User: The target is a bacterial TIGR00725 family protein.
Target sequence: MLSLSQEGGVRGVIGVIGESAFSDPAHDALAEEVGRRIAASGCALICGGLGGVMEAAARGAREAGGVTIGVLPGPTRAEANPHIDIAIGGGYGTLAEIGHALRHGKPVVGLRTWEAARGGDRAPITVVETAEDAVRAALRAASR
Starting minibinder: MNIAFIFIANPKATEDELRASVEGLRSLIRQAKRRLGLEVSGVIILVPDPDEESEEIQAELERLAEEVLRDEVNS

This is the structural model for those sequences.
Amino acid sequence: MLSLSQEGGVRGVIGVIGESAFSDPAHDALAEEVGRRIAASGCALICGGLGGVMEAAARGAREAGGVTIGVLPGPTRAEANPHIDIAIGGGYGTLAEIGHALRHGKPVVGLRTWEAARGGDRAPITVVETAEDAVRAALRAASR
Amino acid sequence: MNIAFIFIANPKATEDELRASVEGLRSLIRQAKRRLGLEVSGVIILVPDPDEESEEIQAELERLAEEVLRDEVNS
């Protein structure tokens, strides 16, 4: 991978986090759908690159043709789940390529029935119940 | 560049698991800013299969996420 902003046109970046291990297939399927919708929206997925929610979301994004980025605690890919395209750790990796590609992106998300206060220098916190709503809310928040 | 994180909550998380996930969020927000120049300006909480038992976990997670965002804006 040379650059996220080149021919494929990454419109933005959305992060995913959650528990690193789970046994509930419904949670796995939801995370996978979130990843799929991030990719379908033209966004790269960024996560900690570990298992569980992050692995399922990366899998969904990859299967939908999206780009996945892992920000790992160590200097190697050894800890990254198999669905990470670009791993960032220590002083290694492709930070310059990723930084160049991500310079123009911007999405944001979180949804429940609560409404969070907004300031000029931060986005609201929103809680949602579906992957589609999560990604839609993220794109709306980023567009402000 | 501004980005957001979707936090997929486990409605049956133990207190220790919730705390670990929130610290993971904090770490990723810091690393995204520091290493990639990405400003995290929002956290989206997605709750699979919410029920009345999950309401307290959701409220705690929202409070912790707000604290994390506030801390990282001030740094």
């Amino acid at each position: 991978m040379l650059s996220l902003s080149q021919e494929g046109g990454v419109r933005g970046v959305i992060g995913v986090i959650g528990e690193s291990a789970f046994s509930d297939p419904a949670h796995d399927a939801l995370a996978e759908e979130v990843g799929r919708r991030i990719a379908a929206s033209g966004c790269a997925l960024i996560c900690g690159g570990l298992g569980g929610v992050m692995e399922a979301a990366a899998r969904g994004a990859r299967e939908a043709g999206g780009v996945t980025i892992g920000v790992l605690p160590g200097p190697t890919r050894a800890e990254a789940n198999p669905h990470i395209d670009i791993a960032i750790g220590g002083g290694y990796g492709t930070l310059a390529e990723i930084g160049h590609a991500l310079r123009h992106g911007k999405p944001v998300v979180g949804l429940r029935t609560w409404e969070a206060a907004r300031g000029g220098d931060r986005a609201p916190i929103t809680v949602v119940e579906t992957a589609e709503d999560a990604v839609r809310a993220a794109l709306r928040a980023a567009s402000r | 560049m501004n980005i957001a994180f979707i936090f997929i909550a486990n409605p049956k998380a133990t207190e220790d698991e919730l705390r670990a996930s929130v610290e993971g969020l904090r770490s990723l927000i810091r690393q995204a800013k520091r290493r990639l120049g990405l400003e995290v300006s929002g956290v989206i909480i997605l709750v699979p299969d919410p029920d009345e038992e999950s309401e307290e976990i959701q409220a705690e997670l929202e409070r912790l996420a707000e604290e994390v965002l506030r801390d990282e804006v001030n740094s």

Reply: The structures and binding outcomes here are all predictions, with no measurements behind them.

User: After Q31N/E66D, how well does this binder bind?

Reply: Probably less well, so the start remains the baseline. Both side chains shorten, apparently out of reach: binder residue 31 leaves target Val71, and residue 66 stops grazing target Ile125. The pose also shifts.

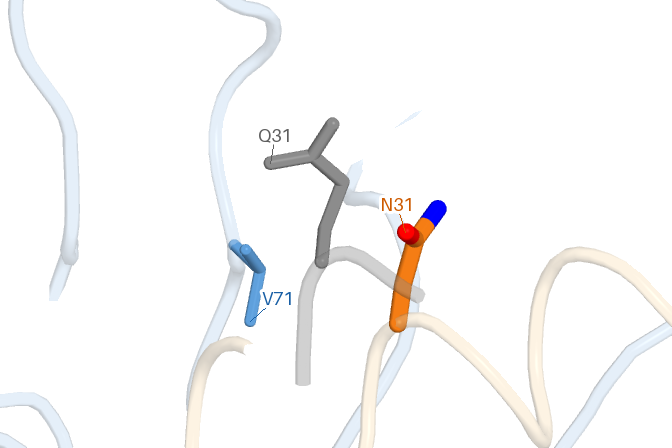
Q31N near target Val71, with old side chains gray, new ones orange and target residues blue. Each close-up shows one of several predicted models, with close polar atoms joined by dashes; the text counts only contacts that most of the models share.

User: Does M1N/S41G/Q58F retain, exceed or fall short of baseline binding?

Reply: It is predicted to far exceed it, and becomes the baseline. The new residues make little contact, and Gly41 loses serine's backbone hydrogen bond to target Ala123. But the pose shifts: binder Asn2 bonds to target Arg144's backbone, while binder Ala4 and Ile8 reach target Ala142 and Val16. Glycine's flexibility may allow this, though no change is tested alone.

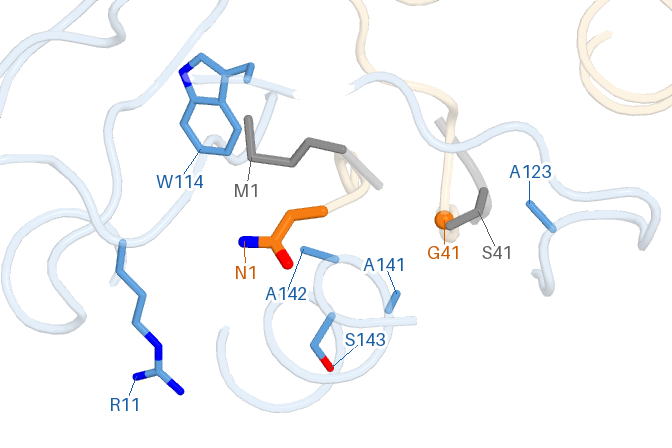
M1N/S41G near target Arg11, Ala123 and Ala142, with the old binder laid onto the new pose.

User: Tell me what N2R/F7I does to affinity.

Reply: It raises predicted affinity, and both changes join the baseline. Binder Arg2 keeps asparagine's hydrogen bonds to the target backbone and adds packing against target Trp114 and Arg144, plausibly through its length and flat guanidinium group. Binder Ile7 meets target Ile17, as phenylalanine does. Either change could contribute.

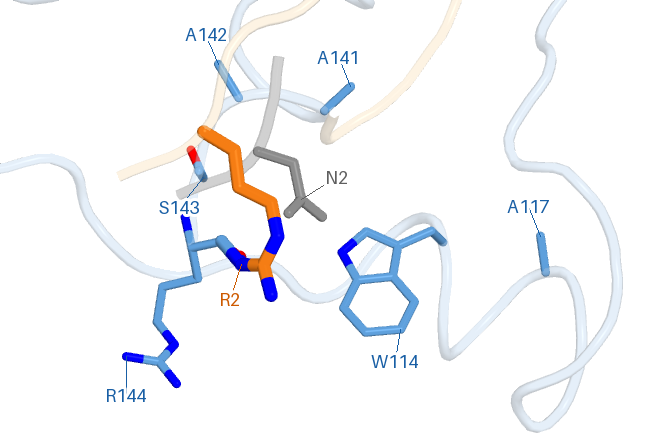
N2R beside target Trp114, Ala142 and Arg144.

User: Which direction does binding move with L25A/L28W/P48L?

Reply: Sharply downward in the prediction, with no reliable pose. In the baseline, the binder's helical Leu25 and Leu28 cover target Ile17, and its Pro48 meets target Leu30. Shrinking one leucine and enlarging the other may spoil that hydrophobic fit.

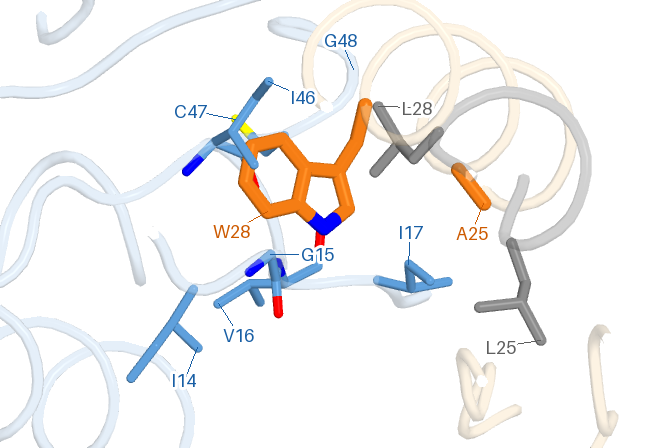
L25A/L28W near target Ile17 and Cys47, with the variant laid onto the earlier pose.

User: Thinking about R2K/P11I/E62G. Worth it?

Reply: Probably not; binding is predicted to fall steeply. Binder Lys2 keeps the charge but loses target Trp114 and the hydrogen bond to Arg144, suggesting that shape matters. Binder residue 11 leaves target His27, and Gly62 may weaken the binder's second helix.

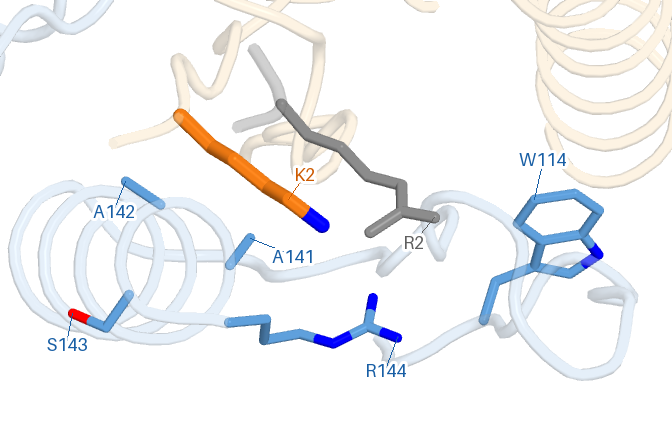
R2K beside target Trp114, Ala142 and Arg144.

User: How well does the binder bind after E17A/L46Q?

Reply: Probably far less well. Binder Ala17 removes a like charge near target Glu19. However, binder Leu46 nestles among target Leu30, Val128, Glu129, Thr130 and Ala134, whereas polar glutamine only skims Leu30. That loss likely outweighs any electrostatic relief.

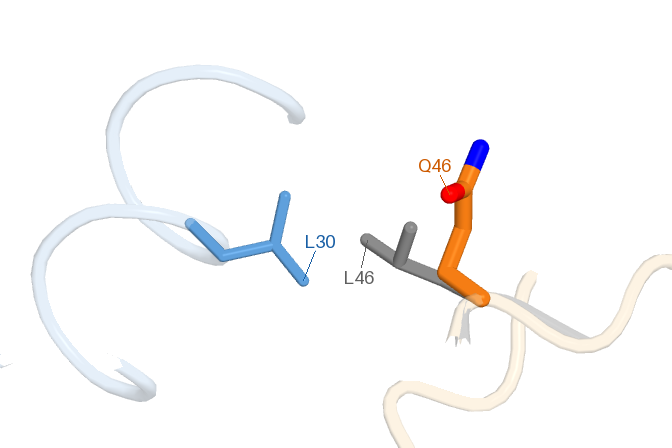
L46Q near target Leu30, with the old binder laid onto the new pose.

User: Does R2T/R35E/A65V match, beat or trail the baseline?

Reply: It trails far behind in predicted binding. Binder Thr2 keeps none of arginine's contacts, and Glu35 only brushes target Ile88, where arginine packs. Binder Val65 sits more snugly against target Ile125, apparently too little compensation.

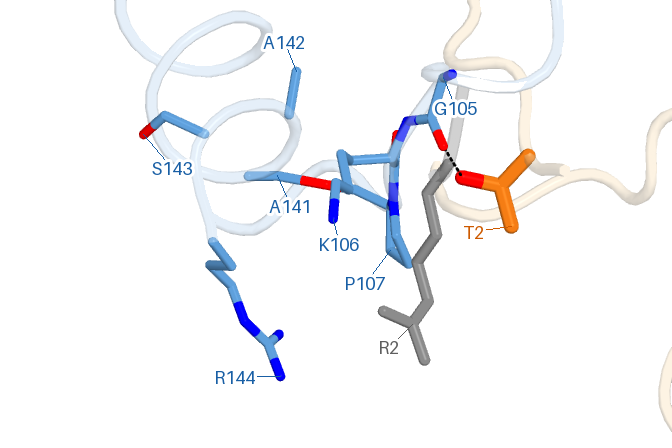
R2T near target Ala142 and Arg144.

User: What does A65Y/L69I do to affinity?

Reply: It greatly lowers predicted affinity. Binder Tyr65 still only grazes target Ile125, and Ile69 loses leucine's contact with target Ala123. Beta-branched isoleucine may suit this helix poorly, but the local contacts hardly explain so large a drop.

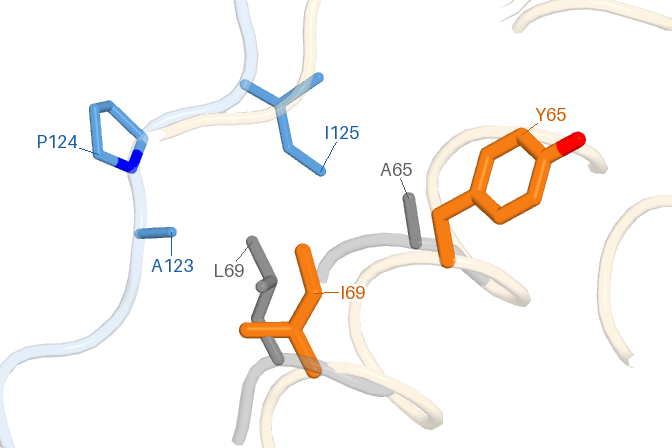
A65Y/L69I beside target Ala123 and Ile125.

User: Which way does binding go with I3L/L38Y?

Reply: Far downward, as modelled. Both binder positions still meet target Val13, and Leu3 adds target Ile14 and Ile46. Yet the pose shifts and binder Ile8 loses target Val34, so the new shapes may unseat the first strand.

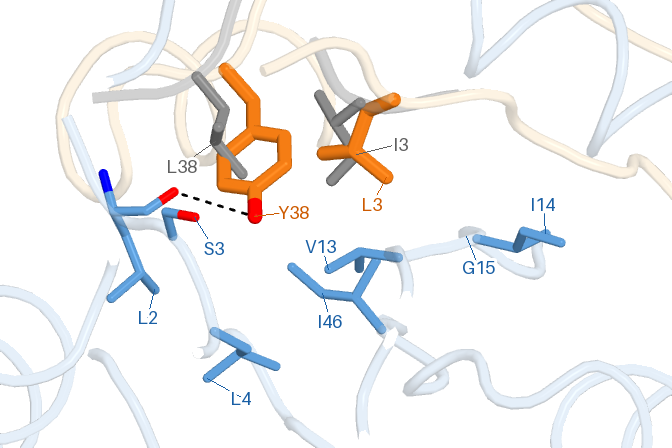
I3L/L38Y near target Val13, Ile14 and Ile46.

User: Is R35S/L36A/E66R worth making?

Reply: Probably not; a large loss of binding is expected. The binder's Ser35 and Ala36 seem too short for target Ile88 and Leu102, and both contacts vanish. Binder Arg66 also gives up glutamate's packing on target Ala123 and barely reaches Ile125.

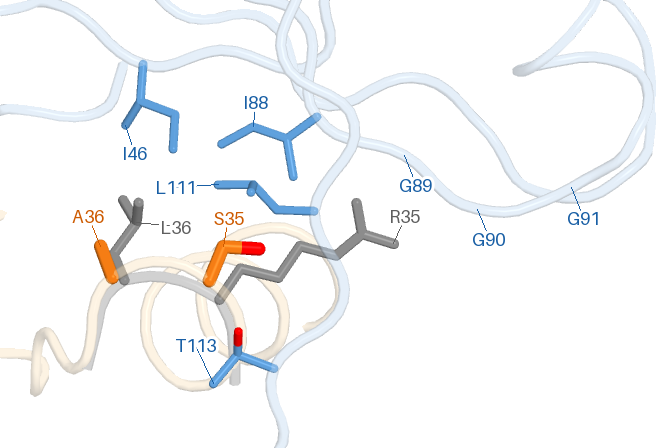
R35S/L36A near target Ile46 and Ile88.

User: After L28F/L46F/S75R, how good is binding?

Reply: Probably much weaker. Binder Phe28 adds target Ile46 and Gly48, while binder Phe46 trades target Val128 for Val34 and Ala131. Binder residue 75 loses a faint touch on target Asp121. The contacts do not explain the fall, though the rings may crowd sites that fit leucine.

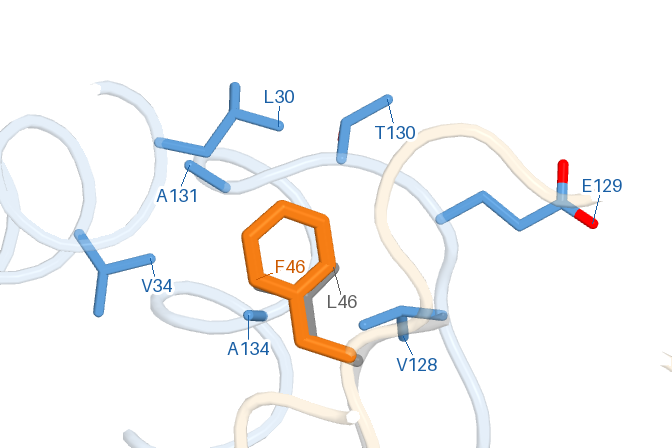
L46F among target Leu30, Val34 and Ala134.

User: Does A4W/P11Y/E66Q retain, exceed or fall short of baseline binding?

Reply: It is predicted to fall far short. Binder Trp4 adds target Ala141, Tyr11 keeps target His27, and Gln66 loses target Ala123. The pose shifts and binder Arg2 loses its hold on target Arg144, perhaps because tryptophan is too bulky against the target helix.

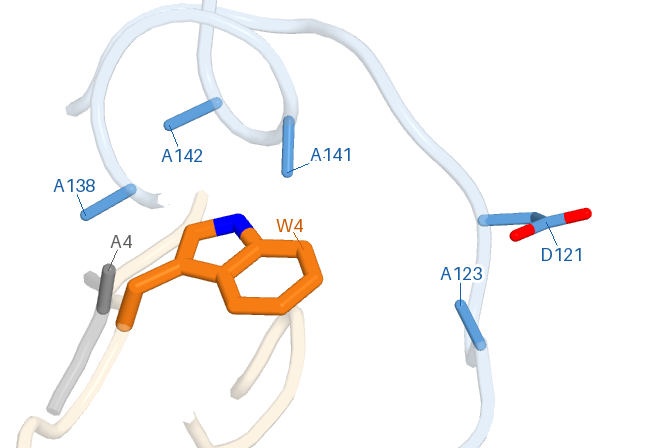
A4W beside target Ala138 and Ala141.

User: Tell me how R2Q/L36K affects affinity.

Reply: It lowers computed affinity sharply. Binder Gln2 keeps only its packing on target Ala142, and charged Lys36 abandons hydrophobic target Leu102. With both anchors weakened, the pose shifts and binder Arg35 and Leu38 lose contacts too.

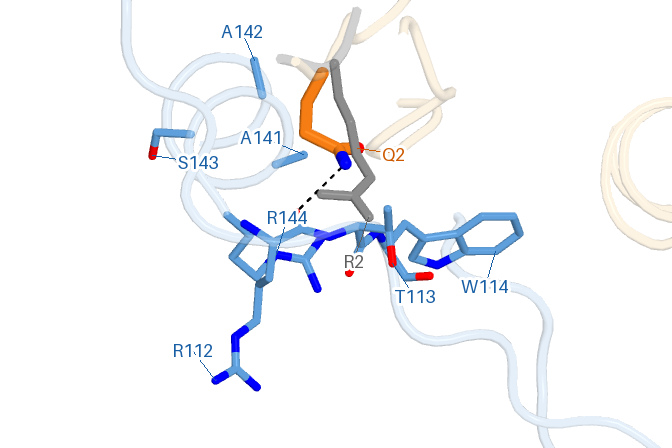
R2Q near target Trp114, Ala142 and Arg144.

User: Where does binding move with L38V/V43E/E66R?

Reply: Steeply downward, by prediction. Binder Val38 no longer reaches target Val13. Binder Glu43 hydrogen-bonds to target Thr126 but loses valine's backbone pairing with Pro124 and Thr126, possibly because glutamate suits a strand less well. Binder Arg66's new bond to target Ala123's backbone does not rescue the variant.

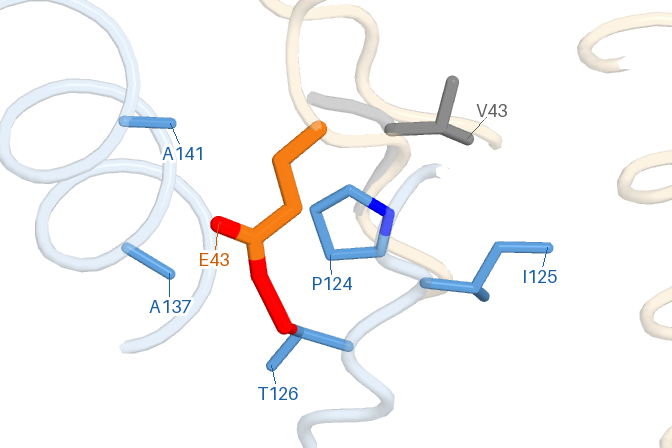
V43E beside target Pro124, Thr126 and Ala141.

User: Considering F5I/E17N/S75D. Worth it?

Reply: Probably not; binding is predicted to fall. Binder Ile5 keeps target Gly15 but loses Ile17, which the longer phenylalanine reaches. Binder Asn17 packs against target Glu19 without charge repulsion, while Asp75 leaves target Asp121. Binder Leu28 also slips off target Cys47 and Val71, so lost packing may dominate.

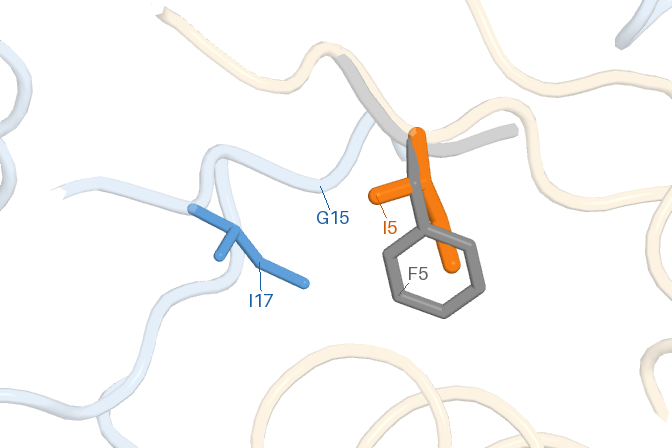
F5I beside target Gly15 and Ile17.

User: How well does it bind after I8F/L38Q?

Reply: Probably far less well. Binder Phe8 keeps isoleucine's hydrophobic partners and backbone pairing, while polar Gln38 loses target Val13. That loss may be responsible, though crowding by the ring cannot be excluded.

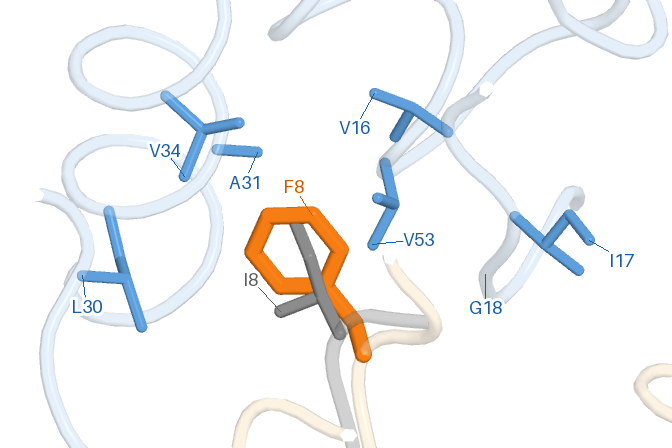
I8F among target Val16, Leu30, Val34 and Val53.

User: Which design comes out best, and what does this target want?

Reply: The best carries M1N/N2R/F7I/S41G/Q58F, with a confidently modelled interface and far better predicted binding than the start.
Final sequence: NRIAFIIIANPKATEDELRASVEGLRSLIRQAKRRLGLEVGGVIILVPDPDEESEEIFAELERLAEEVLRDEVNS

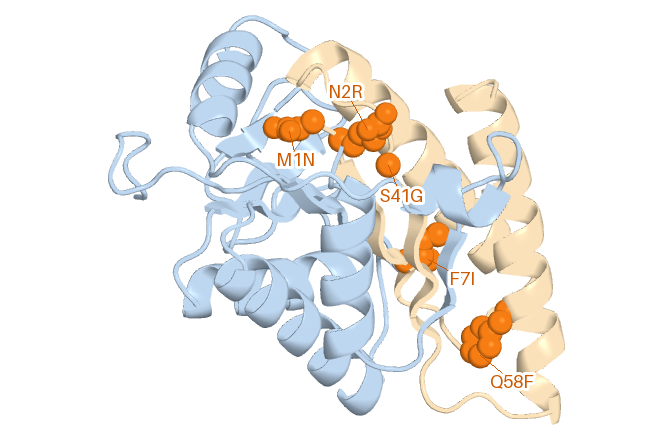
The final complex, with the target pale blue, the binder pale orange and changed side chains as orange spheres.

The predictions favor two binder strands that pair with the target backbone: residues 4, 6 and 8 with target Gly15 and Ile17, and residues 43, 45 and 47 with target Pro124, Thr126 and Val128. Their side chains are hydrophobic, with small Ala4 against target Ala138, Phe5 reaching target Ile17, and aliphatic Ile6, Ile8 and Leu46 against the target's helices.

Around these strands, they favor binder Leu25 and Leu28 over target Ile17, Leu36 on target Leu102, Leu38 on target Val13, and Leu69 on target Ile125. Arginine looks best at binder position 2, where it alone of the residues tried packs on target Trp114.

They disfavor shortening these anchors, making the hydrophobic ones polar, or putting aromatic rings where smaller side chains already fit. Every trial combines changes, so each single-position preference remains an inference.